# Designing a minibinder against a Tox-SHH domain protein

The target is a Tox-SHH domain-containing protein from Candidatus Nucleicultrix amoebiphila, or possibly one domain of it.

Target sequence: MGEYRHTGGHHVHAKKAFEGHINYDPKKGFSISNEYMKSLGIDHLKVTSTQRRLFGELAKSGKPNTLKEHTRIAVESLVSGGEGKLTYNQARNIVSKSLKSLKAANVKTPTTIPWNS

Starting binder, a 70-residue helical miniprotein: NRAREARMREKARLYIDEARKNPSADPDDKEELLRDLRFAFREASKGASPSQRRLAQRLRREARLVILAQ

Co-folded model of the target and the binder:
């Protein structure tokens, strides 16, 4: 796992959340590869589908669009979309690396709710 | 073997459904989905017969056309 330009696969924090953010580069976004997901039996489409559903719920909830909410969604997407192949603690460990990467790049606030048209 | 072919058809259907349900005009989004599609069919084709490889190529091409058209 690492930068998308090296791993491909799945952006752990949805890249669309930071569209237009001056410090955000989606090619450097912390990601897990298709090979990694395959080795665990995780279907990337199910992870992304779960992520979209949770962002839809955020959009309808009236909650503020915060990095904290996006971090929660990232964890839940891996656990639920990964069909329990990652434990909650394993998913939190992956997402914490993604969060550290965003904070190190000074990306502290999402600009949009992804997939909210 | 029919199990492999069924998995290939199901995978193609899932990518088509994804593209139709969540269209994006952004070419980078399309390329990311196409990269995943290529990976999925490469994995499904491991150990495939020549006829199964031809089926995989047709299914992948059809799914690619749908993705690009969205």

The target site is largely helical and polar, with positively charged Lys15, Lys16, Lys38 and Arg52 alongside Asn34, Glu35, His44 and hydrophobic Leu45.

All structures and binding outcomes here come from computation, and none from measurement. Each round edits the best binder so far, called the incumbent, and is compared with it. Residues belong to the binder unless marked as the target's.

## Round 1

Problem: What does Lys11His/Glu18Gln/Asn22Trp do in helix 1 and the following loop?

Solution: Predicted affinity falls sharply. Originally, Glu18 rests against target Leu45 and forms a salt bridge with target Arg52, which Asn22 also touches; Lys11 has no stable partner. The variant cannot be placed reliably. Losing the charge pair may contribute, but the edits cannot be separated.

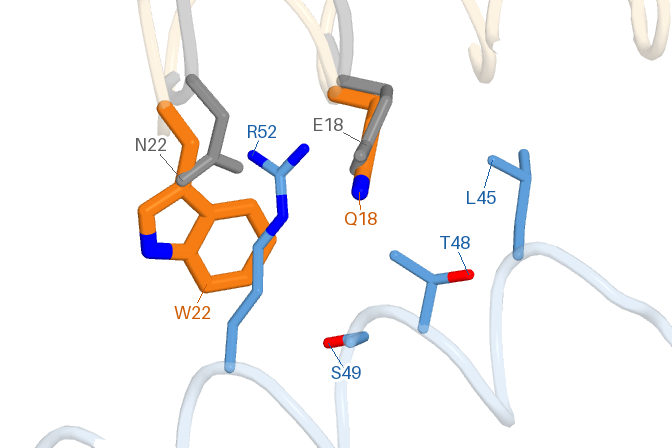
Glu18Gln/Asn22Trp near target Leu45 and Arg52, with old side chains gray, new ones orange and target residues blue. Dashes in these pictures mark polar contacts in a single prediction; the text goes by what most predictions agree on, which may be fewer bonds.

## Round 2

Problem: How does Phe39Glu/Val66Ile, in helices 2 and 3, fare?

Solution: The pair is computed to be highly unfavorable, leaving no dependable binding geometry. Phe39 lies against target Asn34, Glu35 and Lys38, whereas Val66 makes no lasting contact. Replacing the ring with an acid near target Glu35 plausibly trades packing for repulsion.

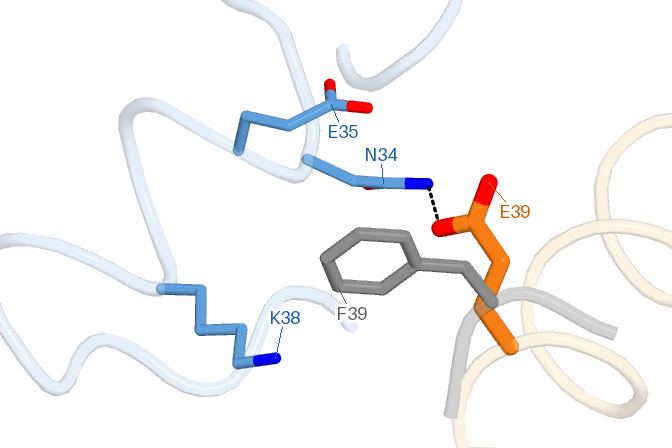
Phe39Glu beside target Asn34, Glu35 and Lys38.

## Round 3

Problem: What follows from Tyr15Arg/Glu32Asp, in helices 1 and 2?

Solution: The predicted effect is strongly negative, and the binder's placement becomes uncertain. In the incumbent, Tyr15 covers target Leu45, while Glu32 touches target Tyr4 and pairs with target Lys15. Arginine may suit the leucine poorly, or the shorter acid may lack reach.

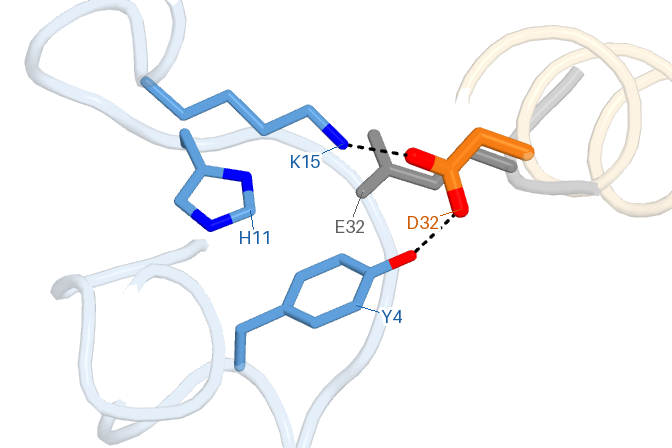
Glu32Asp with target Tyr4, His11 and Lys15.

## Round 4

Problem: What does Asn22Leu/Asp36Gln do in the first loop and helix 2?

Solution: Predicted affinity rises, and both edits enter the incumbent. Asp36 hydrogen-bonds to target Asn34 and His44; the longer, neutral Gln36 bonds to target His44 and Thr48 and rests against the histidine. Leu22 only grazes target Arg52 and Trp115. The binder shifts, bringing Glu18 against target Ser49 and Asp28 into a salt bridge with target Lys15. Glutamine's reach may help, though this round does not isolate it.

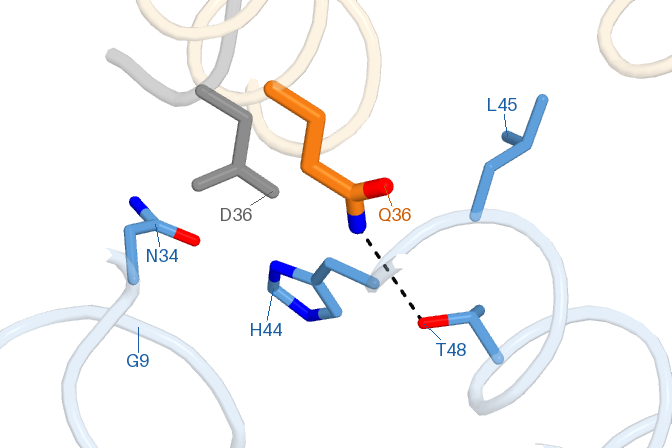
Asp36Gln among target Asn34, His44 and Thr48.

## Round 5

Problem: How does Glu43Asn, in helix 2, compare?

Solution: Predicted affinity falls steeply. Glu43 lies against target Lys38, and Asn43 keeps that contact while adding a hydrogen bond. Lys46 now sits near the same target lysine, so repulsion is possible, but the contacts do not readily explain so large a loss.

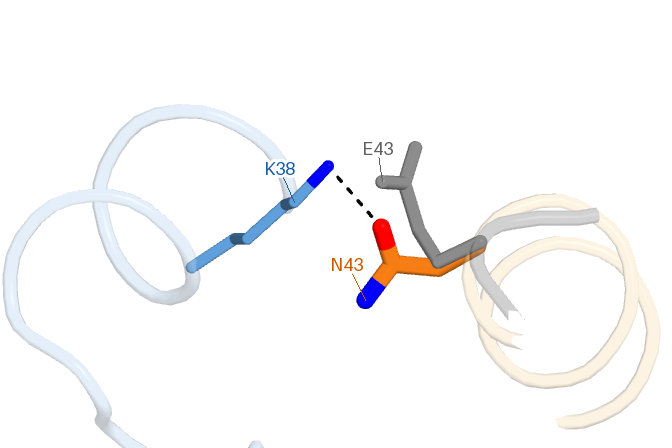
Glu43Asn next to target Lys38.

## Round 6

Problem: What happens with Lys11Arg/Glu43Gln, in helices 1 and 2?

Solution: Predicted affinity is essentially unchanged, and the incumbent stays. Arg11 preserves the salt bridge that Lys11 now makes with target Asp43, and Gln43 still meets target Lys38. Since glutamine is also neutral, lost charge alone seems unlikely to explain round 5; side-chain length may matter.

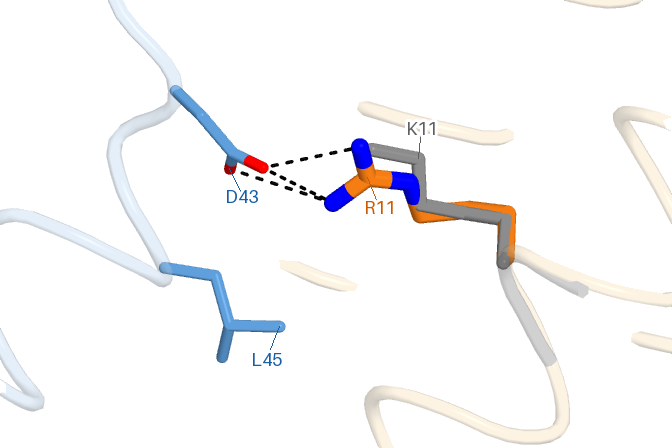
Lys11Arg near target Asp43 and Leu45.

## Round 7

Problem: What is the effect of Asp29Tyr, early in helix 2?

Solution: The edit is computed to be favorable and is carried forward. Asp29 pairs with target Lys16 and hydrogen-bonds to target Trp115. Tyr29 instead nestles against target Thr48, Arg52 and Trp115, and as the binder shifts, Asp28 takes up a salt bridge with target Lys16. The broad ring probably supplies packing that a small acid cannot.

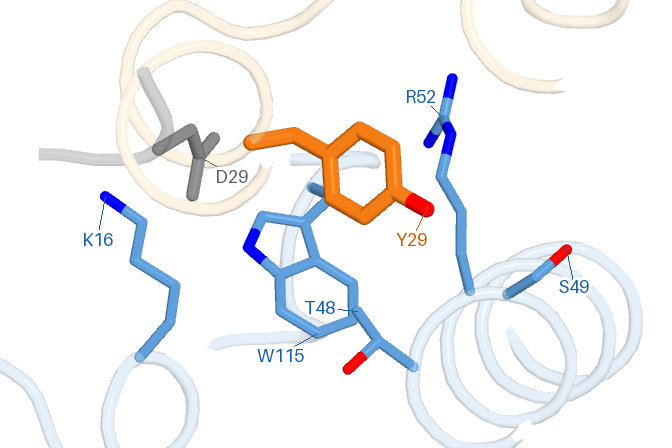
Asp29Tyr among target Lys16, Thr48, Arg52 and Trp115.

## Round 8

Problem: How does Leu14His/Pro23Asn/Gln36Asn, spanning helix 1 to helix 2, fare?

Solution: The predicted effect is very negative, with no reliable arrangement of the complex. In the incumbent, Leu14 skims target Asp43 and Leu45, and Pro23 has no consistent partner. Gln36 hydrogen-bonds to target His44, Thr48 and the Leu45 backbone, so shortening it is a likely, though unisolated, cause.

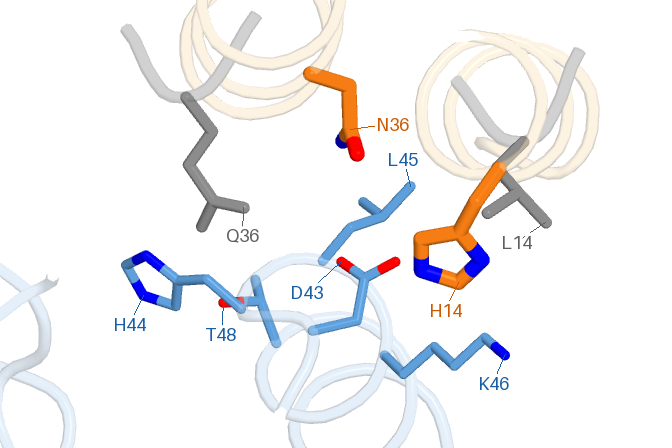
Gln36Asn/Leu14His near target Asp43, His44, Leu45 and Thr48, with the variant overlaid on the earlier pose.

## Round 9

Problem: What does Lys11Arg/Pro27Ala/Arg64Glu, one edit per helix, do?

Solution: The predicted effect is positive, and all three edits are kept. Arg11 retains the salt bridge to target Asp43, while positions 27 and 64 have no lasting target contact before or after. Elsewhere, Lys21 settles against target Arg52, and Asp28 moves its salt bridge from target Lys16 to target Lys15 and hydrogen-bonds to target Trp115. The benefit may be indirect, since the edited residues' contacts do not explain it.

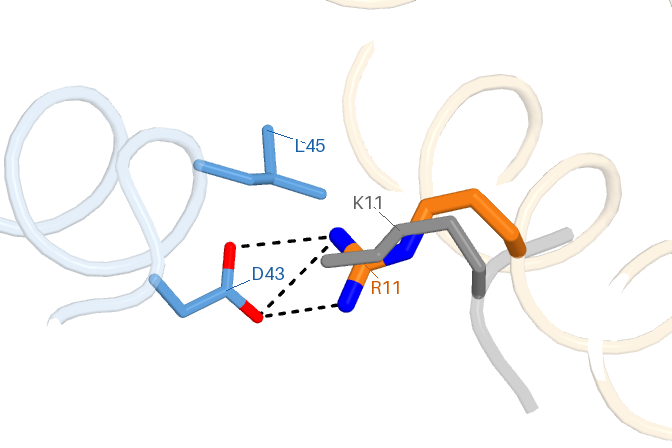
Lys11Arg beside target Asp43 and Leu45.

## Round 10

Problem: What results from Leu14Ile/Gln36Leu/Glu43Tyr, in helices 1 and 2?

Solution: The combination is computed to be strongly unfavorable, and no convincing placement emerges. Leu14 only brushes target Leu45, but the other positions have polar roles. Leucine cannot make the side-chain hydrogen bonds of Gln36, and tyrosine cannot keep the salt bridge Glu43 now forms with target Lys38. Either loss could contribute.

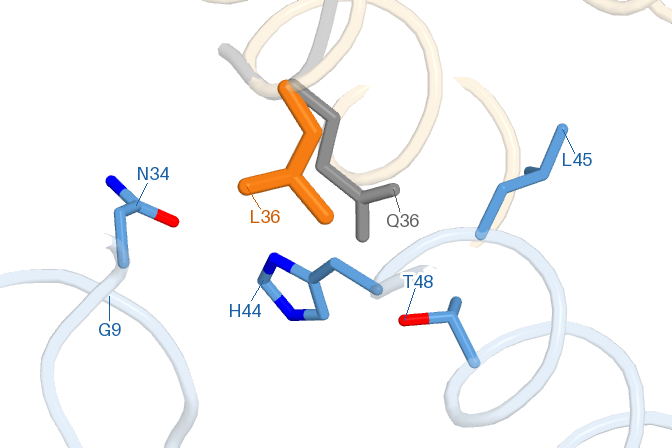
Gln36Leu near target His44, Leu45 and Thr48, with the variant superimposed on the earlier pose.

## Round 11

Problem: How does Glu32Gln, in helix 2, compare?

Solution: The predicted effect is about neutral, so the edit is not retained. By now Glu32 only skirts target Gly9, His44 and Thr48, and Gln32 is similarly loose against target Thr48 and Trp115. Without its earlier salt bridge, this charge appears dispensable.

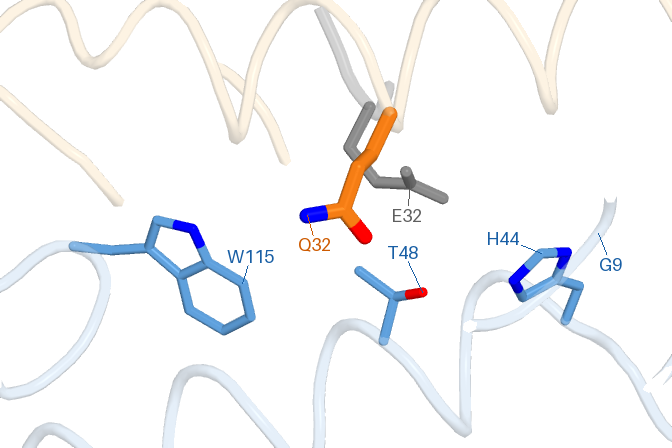
Glu32Gln with target Gly9, His44, Thr48 and Trp115.

## Round 12

Problem: What does Phe39Gln do in helix 2?

Solution: Predicted affinity falls. Phe39 rests on target Asn34, which Gln39 hardly reaches. Farther away, Glu18 loses its salt bridge to target Arg52, and Glu43 approaches the like-charged target Glu35. The ring may seat the helix better than a flexible amide does.

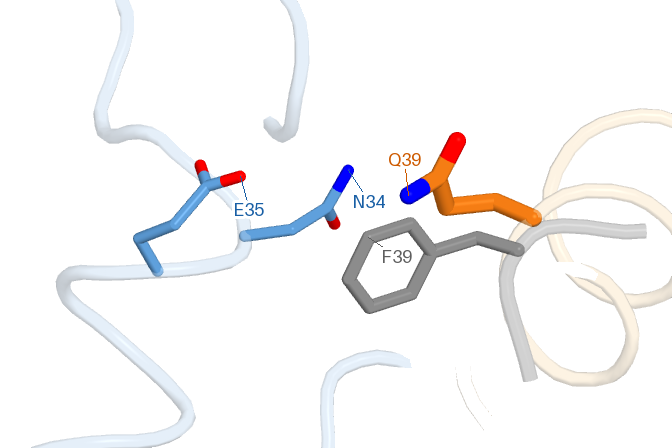
Phe39Gln beside target Asn34 and Glu35.

## Round 13

Problem: What happens with Leu14Tyr/Asp28Lys/Arg35Gln, in helices 1 and 2?

Solution: Predicted affinity falls a long way, and the pose becomes uncertain. In the incumbent, Leu14 is marginal and Arg35 sits near the like-charged target Lys15. Asp28 pairs with that lysine, touches target Lys16 and hydrogen-bonds to target Trp115. Reversing its charge beside the lysines is the most plausible culprit among the three.

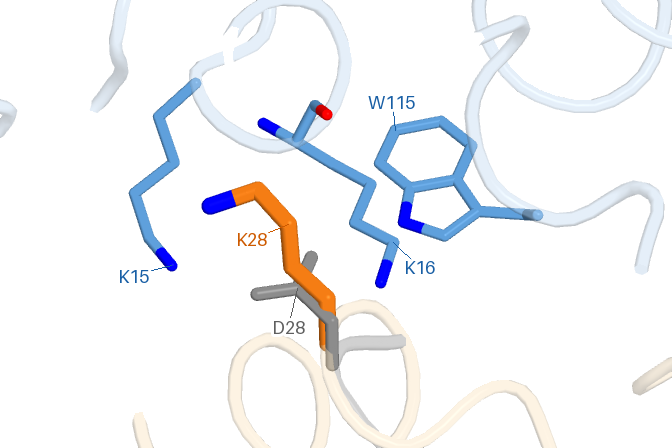
Asp28Lys near target Lys15, Lys16 and Trp115, with the variant overlaid on the earlier pose.

## Round 14

Problem: What is the effect of Glu18Met, in helix 1?

Solution: This edit is computed to be very unfavorable. Methionine still lies against target Leu45 and Ser49, but gives up glutamate's hydrogen bond to target Ser49 and salt bridge to target Arg52. Asp28 also loses its pairing with target Lys15. Hydrophobic contact apparently cannot replace the polar interactions here.

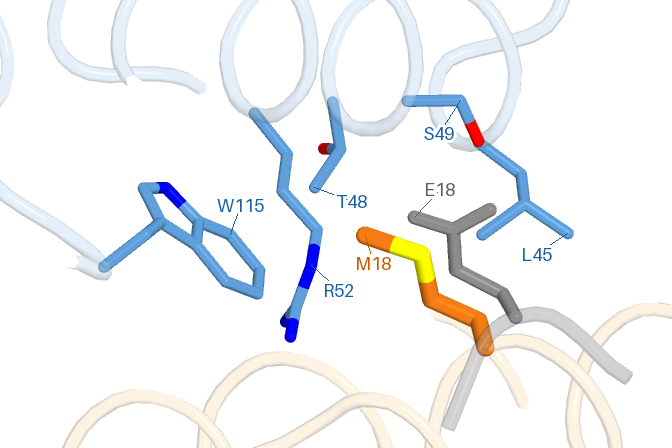
Glu18Met among target Leu45, Ser49 and Arg52.

## Round 15

Problem: How does Gln36Asp, in helix 2, fare?

Solution: The predicted effect is large and negative. The restored aspartate hydrogen-bonds to target Asn34 and His44, abandoning target Thr48 and the target Leu45 backbone. The binder shifts, and Glu18 leaves target Ser49. This lone reversal shows that Gln36 matters in the incumbent and suggests that it contributes to the gain in round 4.

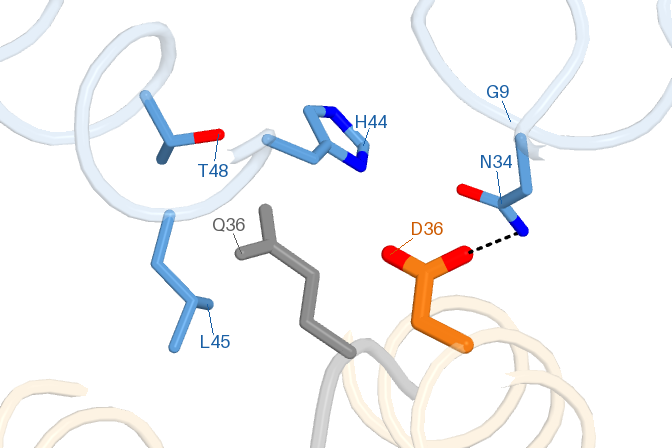
Gln36Asp with target Asn34, His44, Leu45 and Thr48.

## Round 16

Problem: What follows from Arg35Tyr, in helix 2?

Solution: Predicted affinity holds roughly level, and Arg35 stays. Tyrosine removes a positive charge near target Lys15, lies against target Gly9, and hydrogen-bonds to that glycine's backbone and to target Asn34. The contacts look better yet bring no clear gain, perhaps because the new bonds merely replace bonds to water.

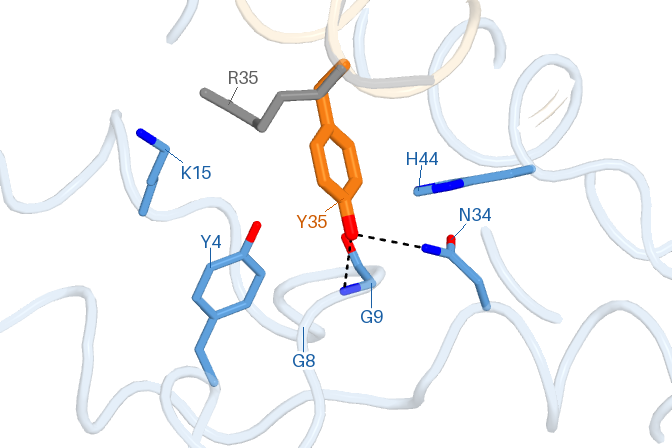
Arg35Tyr near target Gly9, Lys15 and Asn34.

## Round 17

Problem: What does Lys21Met/Leu22Thr/Glu43Arg do across helix 1, the loop and helix 2?

Solution: Predicted affinity falls heavily. In the incumbent, Lys21 and Leu22 lean on target Arg52, and Glu43 pairs with target Lys38. The variant docks differently: Met21 grazes target Lys68, Thr22 hydrogen-bonds to it, and Arg43 has no stable partner. Disturbing both regions together may undermine the earlier arrangement.

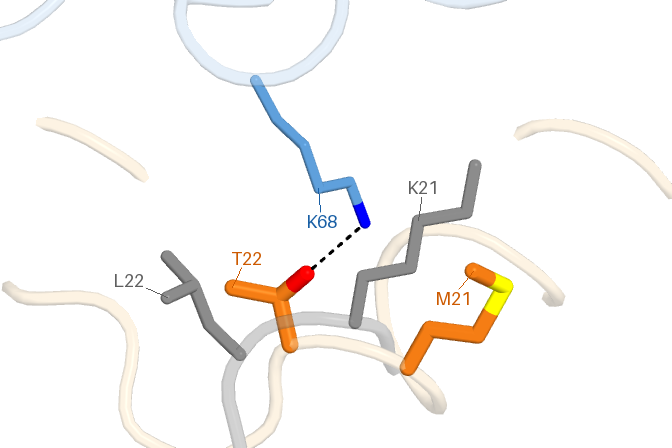
Leu22Thr/Lys21Met near target Lys68, with the old binder overlaid on the new pose.

## Round 18

Problem: How does Asp28Tyr/Phe39Ser, in helix 2, compare?

Solution: The pair is computed to be highly unfavorable. Tyr28 touches target Lys16 and hydrogen-bonds to target Glu19, but lacks aspartate's links to target Lys15 and Trp115. Ser39 replaces ring packing at target Asn34 with a hydrogen bond. The new bonds seem poor compensation, though neither edit is tested alone.

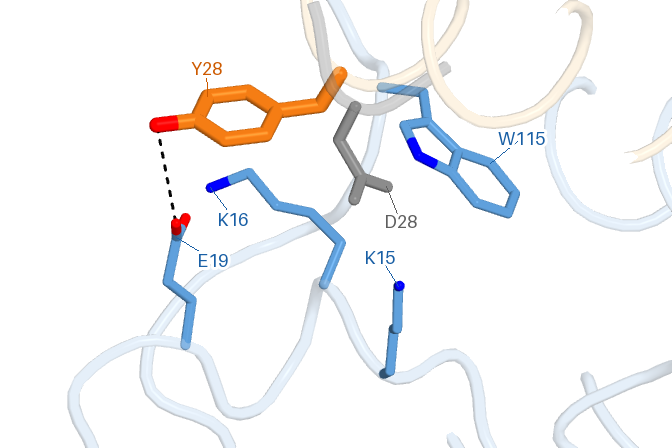
Asp28Tyr among target Lys15, Lys16, Glu19 and Trp115.

## What this target wants from a binder

The best design is the incumbent from round 9, carrying Lys11Arg/Asn22Leu/Pro27Ala/Asp29Tyr/Asp36Gln/Arg64Glu. Its predicted binding is far better than the starting binder's, and its interface is modelled with confidence.

Final sequence: NRAREARMRERARLYIDEARKLPSADADYKEELLRQLRFAFREASKGASPSQRRLAQRLRREAELVILAQ

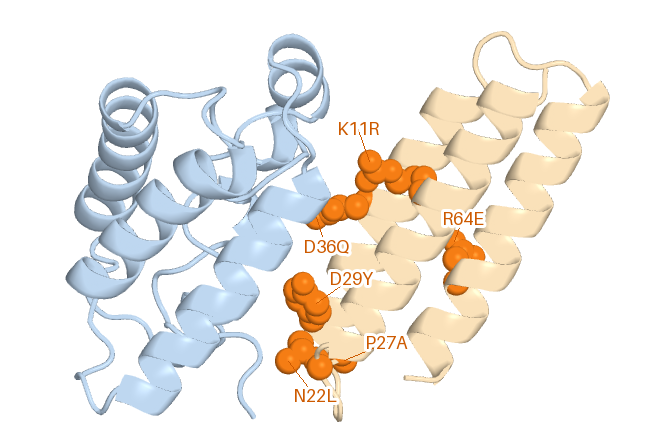
The final complex, with the target pale blue, the binder pale orange and side chains that differ from the start as orange spheres.

The predictions favor glutamine at position 36, reaching target His44, Thr48 and the Leu45 backbone, and glutamate at 18, engaging target Ser49 and Arg52. They also favor aromatic rings: tyrosine at 29 against target Thr48, Arg52 and Trp115, and phenylalanine at 39 against target Asn34. Single edits support each of these choices.

At 43, facing target Lys38, glutamate is favored over asparagine, while glutamine appears tolerated. Less direct evidence supports aspartate at 28 beside target Lys15 and Lys16, tyrosine at 15 over target Leu45, and a positive side chain at 11 opposite target Asp43. Positions 32 and 35 accept glutamine and tyrosine respectively, with little predicted change.

The predictions argue against shortening Gln36, making Glu18 hydrophobic or exchanging Phe39 for a nonaromatic polar residue. Combined edits also caution against positive charges at 28 and 43, where the target presents lysines. An added hydrogen bond is not by itself a sign of better predicted binding.